Q: The target is a DUF6725 family protein from Bifidobacterium: MPIPREIPTGARIVARVCEGVDPSDHRMKFRDYVGHVRSWDGHTLEMTRDATANGSRPEQRVTIDVDSIVTIKPVPERPSSRP

The starting nanobody binder, numbered sequentially, is: QVQLVETGGGSVQAGDSLTLSCAASERLDDYYTLGWYRQVPGKEREPVAALYPAFDTTNYADSVEGRFTISRDNAKNTMYLRMSSLKPEDTAVYYCAADDSGPDSPGYIYWGQGTQVTVSS

In silico complex, binder last:
Amino acid sequence: MPIPREIPTGARIVARVCEGVDPSDHRMKFRDYVGHVRSWDGHTLEMTRDATANGSRPEQRVTIDVDSIVTIKPVPERPSSRP
Amino acid sequence: QVQLVETGGGSVQAGDSLTLSCAASERLDDYYTLGWYRQVPGKEREPVAALYPAFDTTNYADSVEGRFTISRDNAKNTMYLRMSSLKPEDTAVYYCAADDSGPDSPGYIYWGQGTQVTVSS
């Protein structure tokens, strides 16, 4: 799906980001950023990345350039009640 | 297992309007991303329109913006593509799609079987 033109502030999303080719194994690397949107202007995504469930990493404020983003998708808040 | 069925395709003249329908076998919640794609034989399937219910927004390919409108009717579990001012270049097989993705749900795109739209000069 194309990247959405508008995303509400506070929406929970997953952004799949391309991090380039890893020189150690020569594979394209992707990272998923799950969290809440602070701003989106079509060029720069600012979001608060969720802390890991086991506490190994706290919440992080991240800034992601649209050129690095492969997809942005809405996700439910946790826990999910999807049928 | 979501099943999608397109209807409404056919042969029309340039300048005509046509509305495609895509019925889903079950209700799709607002976290699905909904879309229409099209494919001309020998070419890759290309996006035409997308609807993001959770964001309350839509996207269109540049070639169709201002002429096509994506929408849905939740009561009927159906999404639509209203196509106006049709051109011969719009001739293609049109597919509806529903993308259910996220960290708590399996990422999977459901596709319809496709419906042919043919626009004659």

All structures and binding outcomes here are computed, not measured.

In the binder, CDR1's Asp29 forms a salt bridge with target Arg82, while CDR3's Ser105 has no steady contact. What's the predicted effect of D29Q plus S105I?

A: Negative. The variant has no reliable pose. Losing the charge pair may matter, but either change could be responsible. The start remains the incumbent, the best design so far.

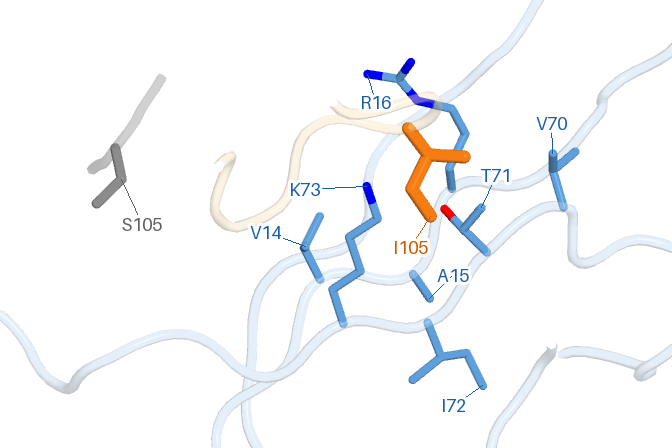
S105I overlaid on the starting pose near target Val14, Arg16 and Thr71, with the old side chain gray, the new orange and the target blue. In every panel, a dashed line is a polar contact in that particular model; the description keeps to bonds found in a majority of the models.

Q: Tyr52 in CDR2 hydrogen-bonds to target Pro2's backbone and lies against Pro4; Pro103 in CDR3 touches target Val75. Would Y52R with P103M hurt binding?

A: Yes, it's predicted to hurt badly, leaving no dependable pose. Both changes trade rings for flexible chains, which may fit less snugly.

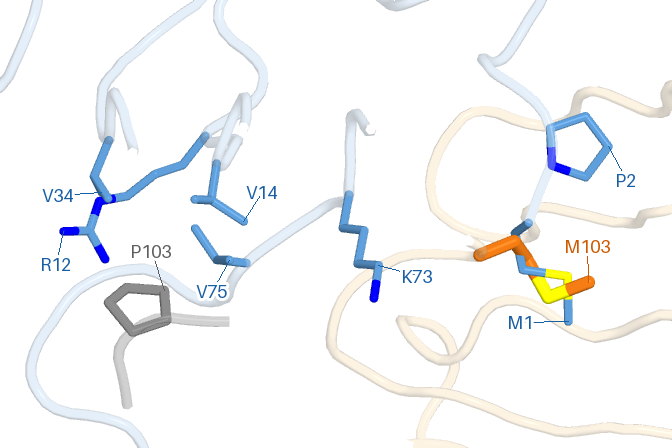
P103M overlaid on the starting pose near target Lys73 and Val75.

Q: Tyr32 in CDR1 has no steady contact, and Ala97 at CDR3's base grazes target Met1. How does Y32L with A97Y compare with the incumbent?

A: It falls far short in predicted affinity, with no settled pose. The contacts don't explain this; a bulky tyrosine might disturb the loop's base.

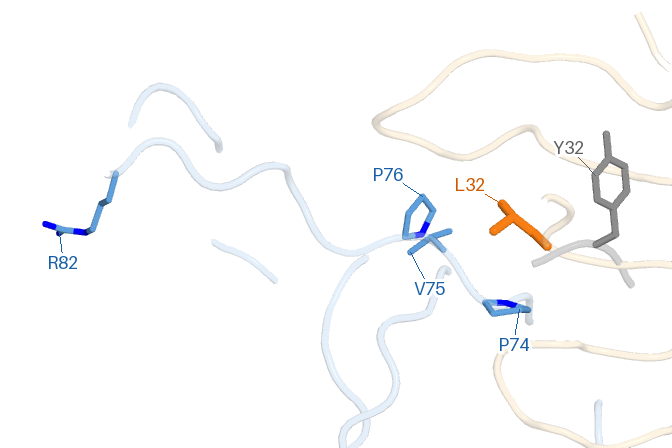
Y32L near target Pro74, Val75 and Pro76.

Q: Tyr52 holds target Pro2 and Pro4, while CDR2's Phe55 covers target Pro4, Ile7, Pro8, Ala11, Ile13 and Pro74. Should I prioritize Y52M with F55L?

A: No, predicted binding falls. The pose shifts, Met52 keeps Pro4 but loses the hydrogen bond, and Leu55 misses Pro4 and Ala11. The aromatic rings probably cover this nonpolar surface better.

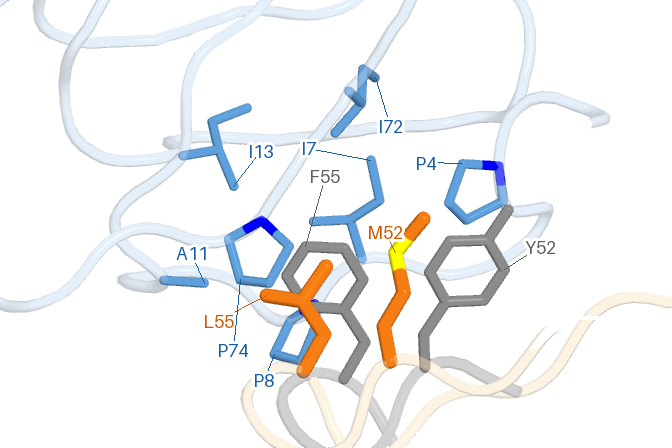
F55L and Y52M beside target Pro4, Ile7, Ile13 and Pro74.

Q: Tyr31 in CDR1 rests on target Pro74, Val75 and Pro76, and CDR3's Ser101 on target Lys73. Is binding better or worse after Y31F and S101G?

A: Much worse, by prediction, and the pose is uncertain. Phenylalanine drops a hydroxyl and glycine may loosen CDR3, but their effects can't be separated.

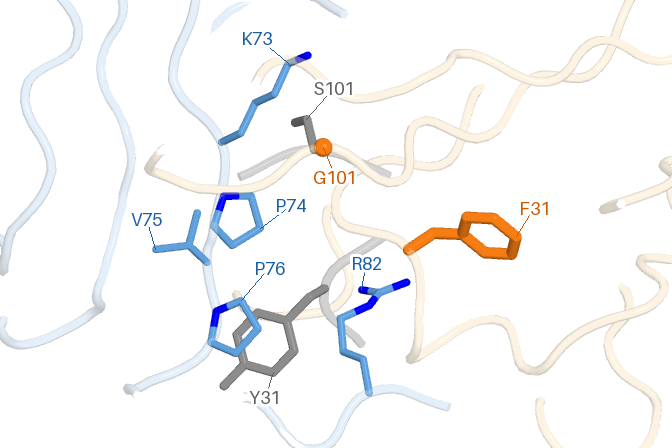
Y31F and S101G overlaid on the starting pose near target Lys73 through Pro76.

Q: Phe55 covers the target's nonpolar patch; CDR3's Asp104 has no steady partner. What's the effect of F55I with D104Y?

A: Strongly negative in the model, with no trustworthy pose. Branched isoleucine may be a poor substitute for a flat ring, though Tyr104 could contribute.

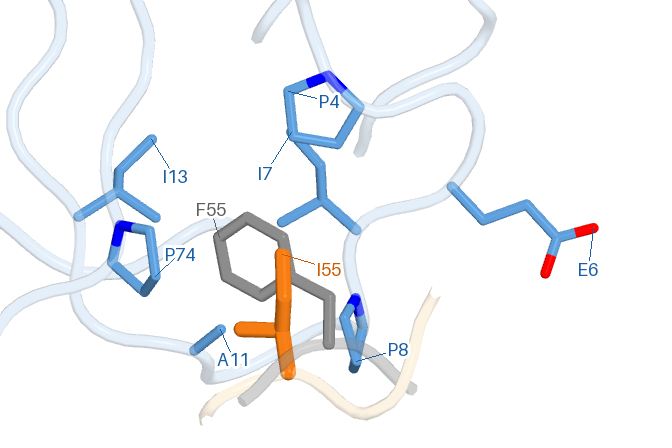
F55I beside target Ile7, Pro8, Ile13 and Pro74.

Q: Asp99 in CDR3 touches target Met1 and forms a salt bridge with Lys73. Would D99E hurt?

A: No, it's predicted to help, and becomes the incumbent. Glu99 gives up that bridge here but still touches Met1 and hydrogen-bonds to its backbone. The backbones of binder Gly102 and Asp104 now bond to target Lys73, and Ser105 meets target Val14. The extra carbon probably supplies the reach and lets CDR3 settle differently.

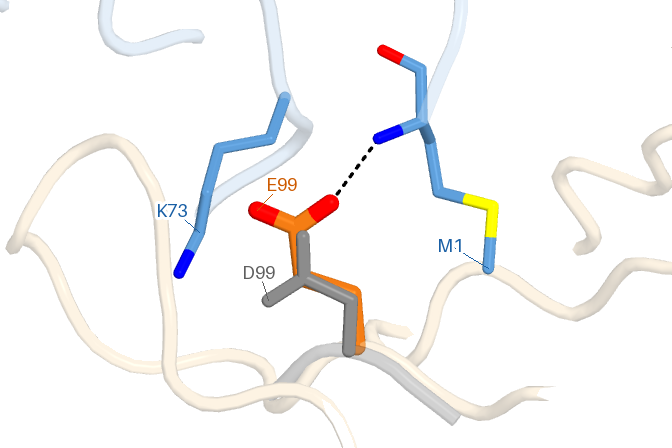
D99E with target Met1 and Lys73.

Q: Tyr31 still lies along target Pro74 to Pro76, while Ser101 now only brushes target Lys73 and Pro76. How does Y31M with S101V compare?

A: Its predicted affinity is far below the incumbent's, and no clear pose emerges. Methionine may miss the ring's fit against proline, or valine may crowd CDR3.

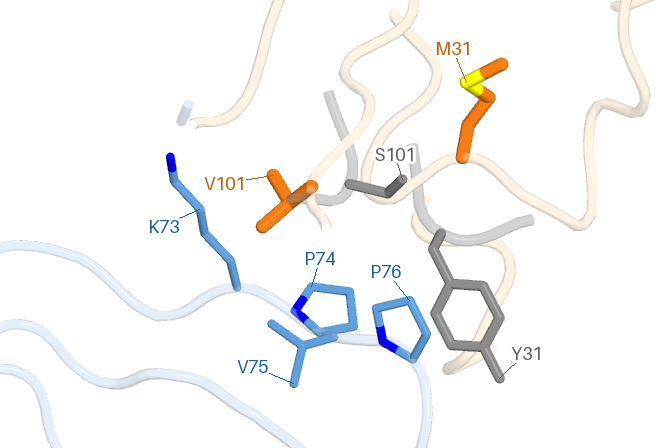
Y31M and S101V near target Lys73 through Pro76.

Q: Asn59 in CDR2 bonds to the backbones of target Ile3 and Arg5 and touches Pro4 and Arg5. Should I prioritize N59D, together with Y31R on the target's Pro74 stretch?

A: No, modelled binding falls sharply. Asp59 gains a salt bridge with Arg5 but loses Ile3 and Pro4, and Arg31 keeps only Pro76. The pose shifts, pulling framework Tyr37 and Pro47 off target Met1 and Pro2. Aspartate lacks asparagine's hydrogen-bond donor, and new charge pairs apparently cannot repay the lost fit.

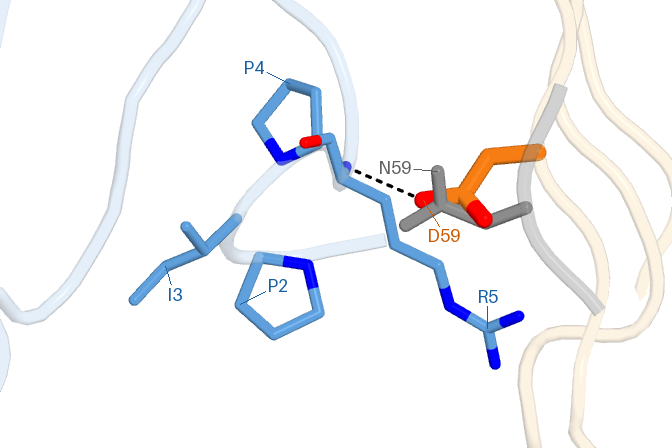
N59D beside target Ile3, Pro4 and Arg5.

Q: Leu34 in CDR1 grazes target Met1, and Tyr52 grips target Pro2 and Pro4. Better or worse after L34Y and Y52S?

A: Far worse, the prediction says, without a credible pose. Serine is probably too short for tyrosine's job, and Tyr34 may strain the nanobody's core.

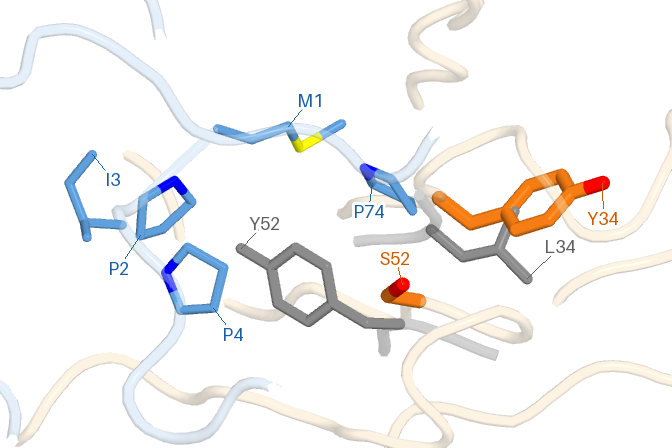
Y52S and L34Y near target Met1, Pro2 and Pro4.

Q: In CDR2, Asp56 has no steady contact and Thr57 leans on target Glu6. What's the effect of D56G with T57S?

A: Positive, as computed, making this the incumbent. Ser57 still touches Glu6 and adds a hydrogen bond to its backbone; Gly56 makes no lasting contact. A smaller side chain, a freer turn or less negative charge near Glu6 could each help.

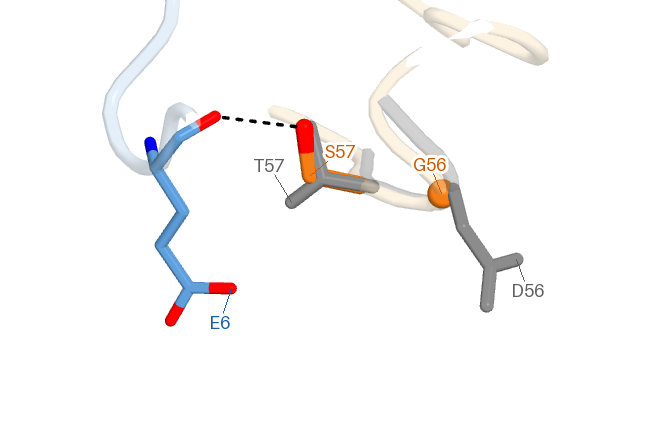
T57S and D56G beside target Glu6.

Q: Ser105 now touches target Val14 and hydrogen-bonds with Arg16 and Thr71, while Tyr31 stays on the target's proline stretch. Would Y31F with S105D hurt?

A: Yes, severely by prediction, with the pose unresolved. Y31F has now appeared in two losing pairs, casting suspicion on the missing hydroxyl, but burying aspartate against Val14 could also be costly.

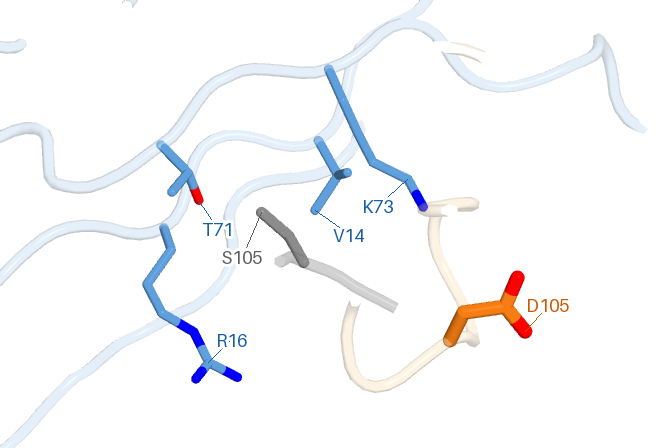
S105D overlaid on the incumbent's pose near target Val14, Arg16 and Thr71.

Q: Ala54 in CDR2 sits against target Pro74. How does A54V compare?

A: It falls short of the incumbent in predicted affinity. Valine touches the same proline and gains nothing, suggesting little room for extra bulk.

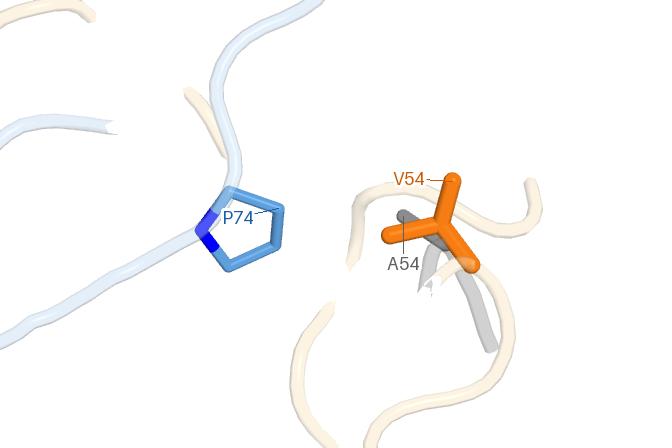
A54V beside target Pro74.

Q: Ala98 in CDR3 only skims target Met1. Should I prioritize A98K?

A: No, expected binding drops steeply. Lys98 also only skims Met1, while binder Tyr31 loses target Pro74. The long, charged chain probably disrupts packing between the loops.

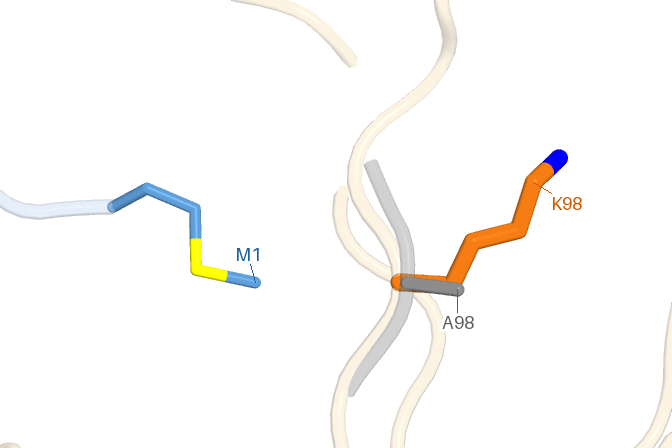
A98K near target Met1.

Q: Ser57 bonds to target Glu6's backbone, and CDR3's Asp100 holds target Lys73 by a salt bridge and a backbone hydrogen bond. Better or worse after S57H and D100N?

A: Predicted to be much worse. His57 touches Arg5 and Glu6 without the hydrogen bond, and Asn100 hardly reaches Lys73. Binder Asp104 and Ser105 lose contacts too, so removing the charge may unseat CDR3, although histidine could share the blame.

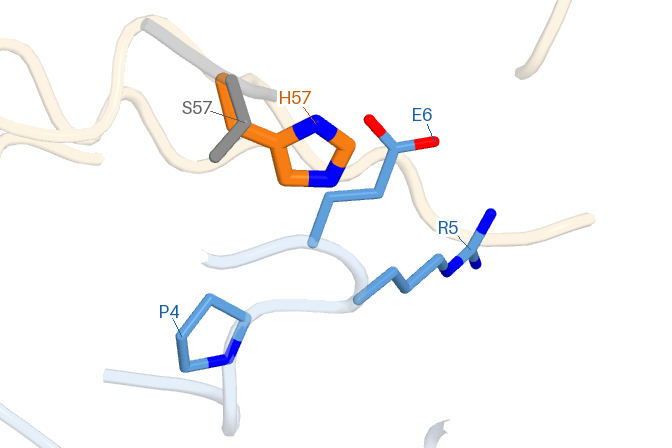
S57H beside target Arg5 and Glu6.

Q: Phe55 fills the patch around target Ile7, Ala11 and Ile13. What's the effect of F55Y alone?

A: Strongly negative in the prediction, with no convincing pose. The added hydroxyl likely finds neither room nor a partner there.

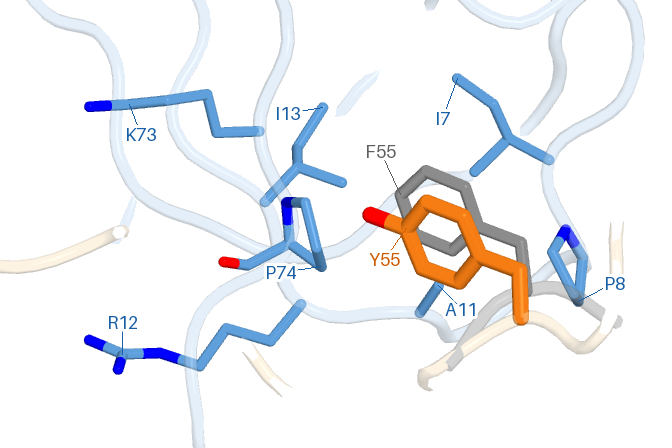
F55Y near target Ile7, Ala11 and Ile13.

Q: Thr33 in CDR1 touches target Met1; Tyr108 in CDR3 has no steady contact. Would T33D with Y108R hurt?

A: No, it's predicted to help, and takes over as incumbent. Asp33 keeps Met1, and Arg108 stays clear of the target. Binder Tyr52 gains Met1, while Asp29 and Tyr31 engage target Arg82, though Tyr31 loses Val75 and some CDR3 backbone bonds to Lys73 go. Aspartate might suit the positive amino terminus at Met1, but neither change is isolated.

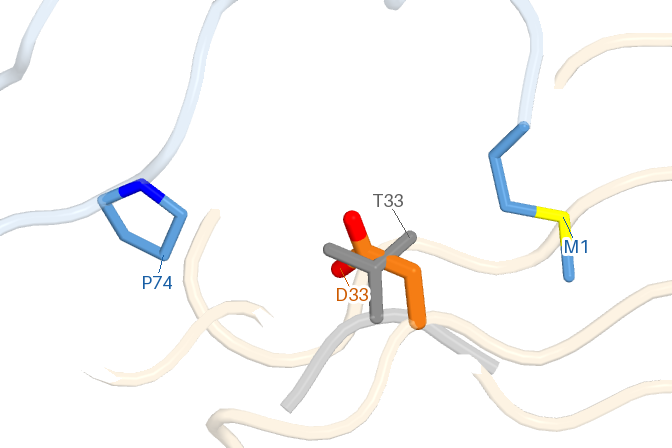
T33D near target Met1 and Pro74.

Q: Gly102 in CDR3 lightly brushes target Arg82. How does G102S compare?

A: It closely matches the incumbent in predicted affinity and isn't kept. Ser102 has no steady contact. Binder Asp29, Tyr31 and Asp100 let go of Arg82 while Tyr31 regains Val75, suggesting that the Arg82 contacts are dispensable.

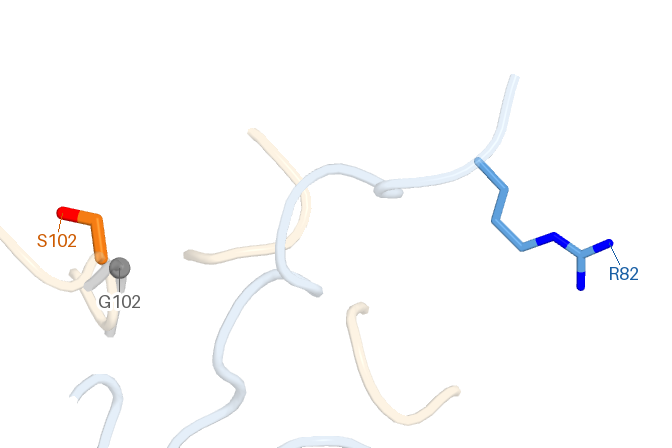
G102S near target Arg82.

Q: Leu34 grazes target Met1, and Phe55's patch now includes target Ile72. Should I prioritize L34K with F55M?

A: No, predicted binding falls heavily. Met55 adds Lys73 but loses Pro8, Ala11, Ile13 and Ile72. Lys34 only grazes Met1, and binder Asp33 slips off it. Poorer coverage and a charge in a normally buried position are both plausible causes.

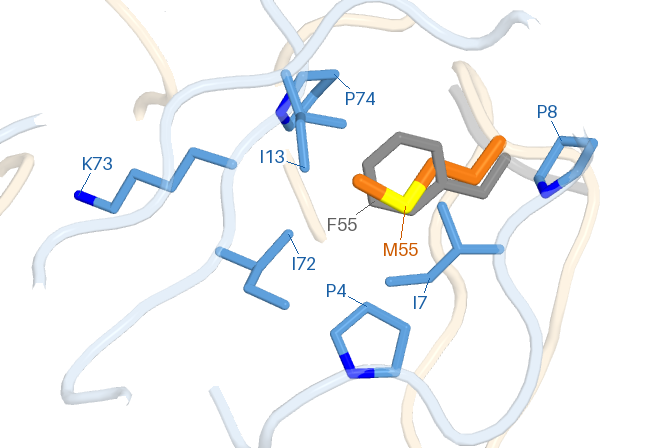
F55M beside target Pro4, Ile7, Lys73 and Pro74.

Q: Which design is best overall?

A: The one carrying T33D, D56G, T57S, D99E and Y108R, predicted to bind far better than the start and in a well-defined pose: QVQLVETGGGSVQAGDSLTLSCAASERLDDYYDLGWYRQVPGKEREPVAALYPAFGSTNYADSVEGRFTISRDNAKNTMYLRMSSLKPEDTAVYYCAAEDSGPDSPGRIYWGQGTQVTVSS

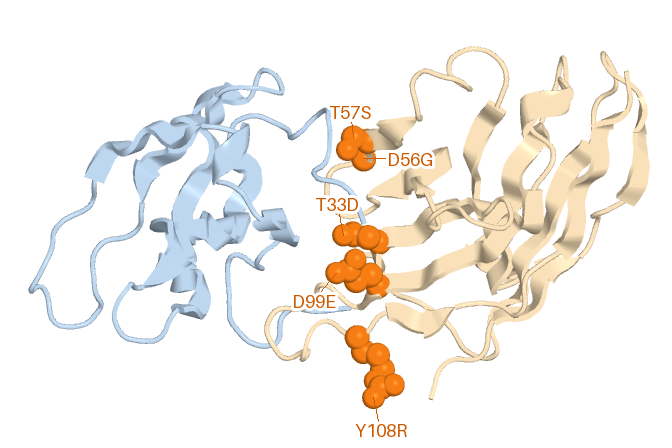
The final complex, target pale blue and binder pale orange, with changed side chains as orange spheres.

Q: What does this target want from a binder?

A: The predictions favor a close grip on its amino terminus. Binder Asp33, Tyr37, Tyr52 and the long acidic Glu99 surround target Met1, with Glu99 also pairing with Lys73. Tyr52, Asn59 and a small Ser57 hydrogen-bond along the target's backbone, while framework Asp62 and Glu65 pair with target Arg5.

They also favor phenylalanine at 55 on the nonpolar patch, alanine at 54, tyrosine at 31 against the target's prolines, and an acid at 100, although the evidence for Tyr31, Tyr52, Asn59 and Asp100 comes from paired changes. They disfavor a hydroxyl on Phe55, extra bulk at 54, lysine at 98, and trading the interface's aromatic rings for smaller or more flexible side chains.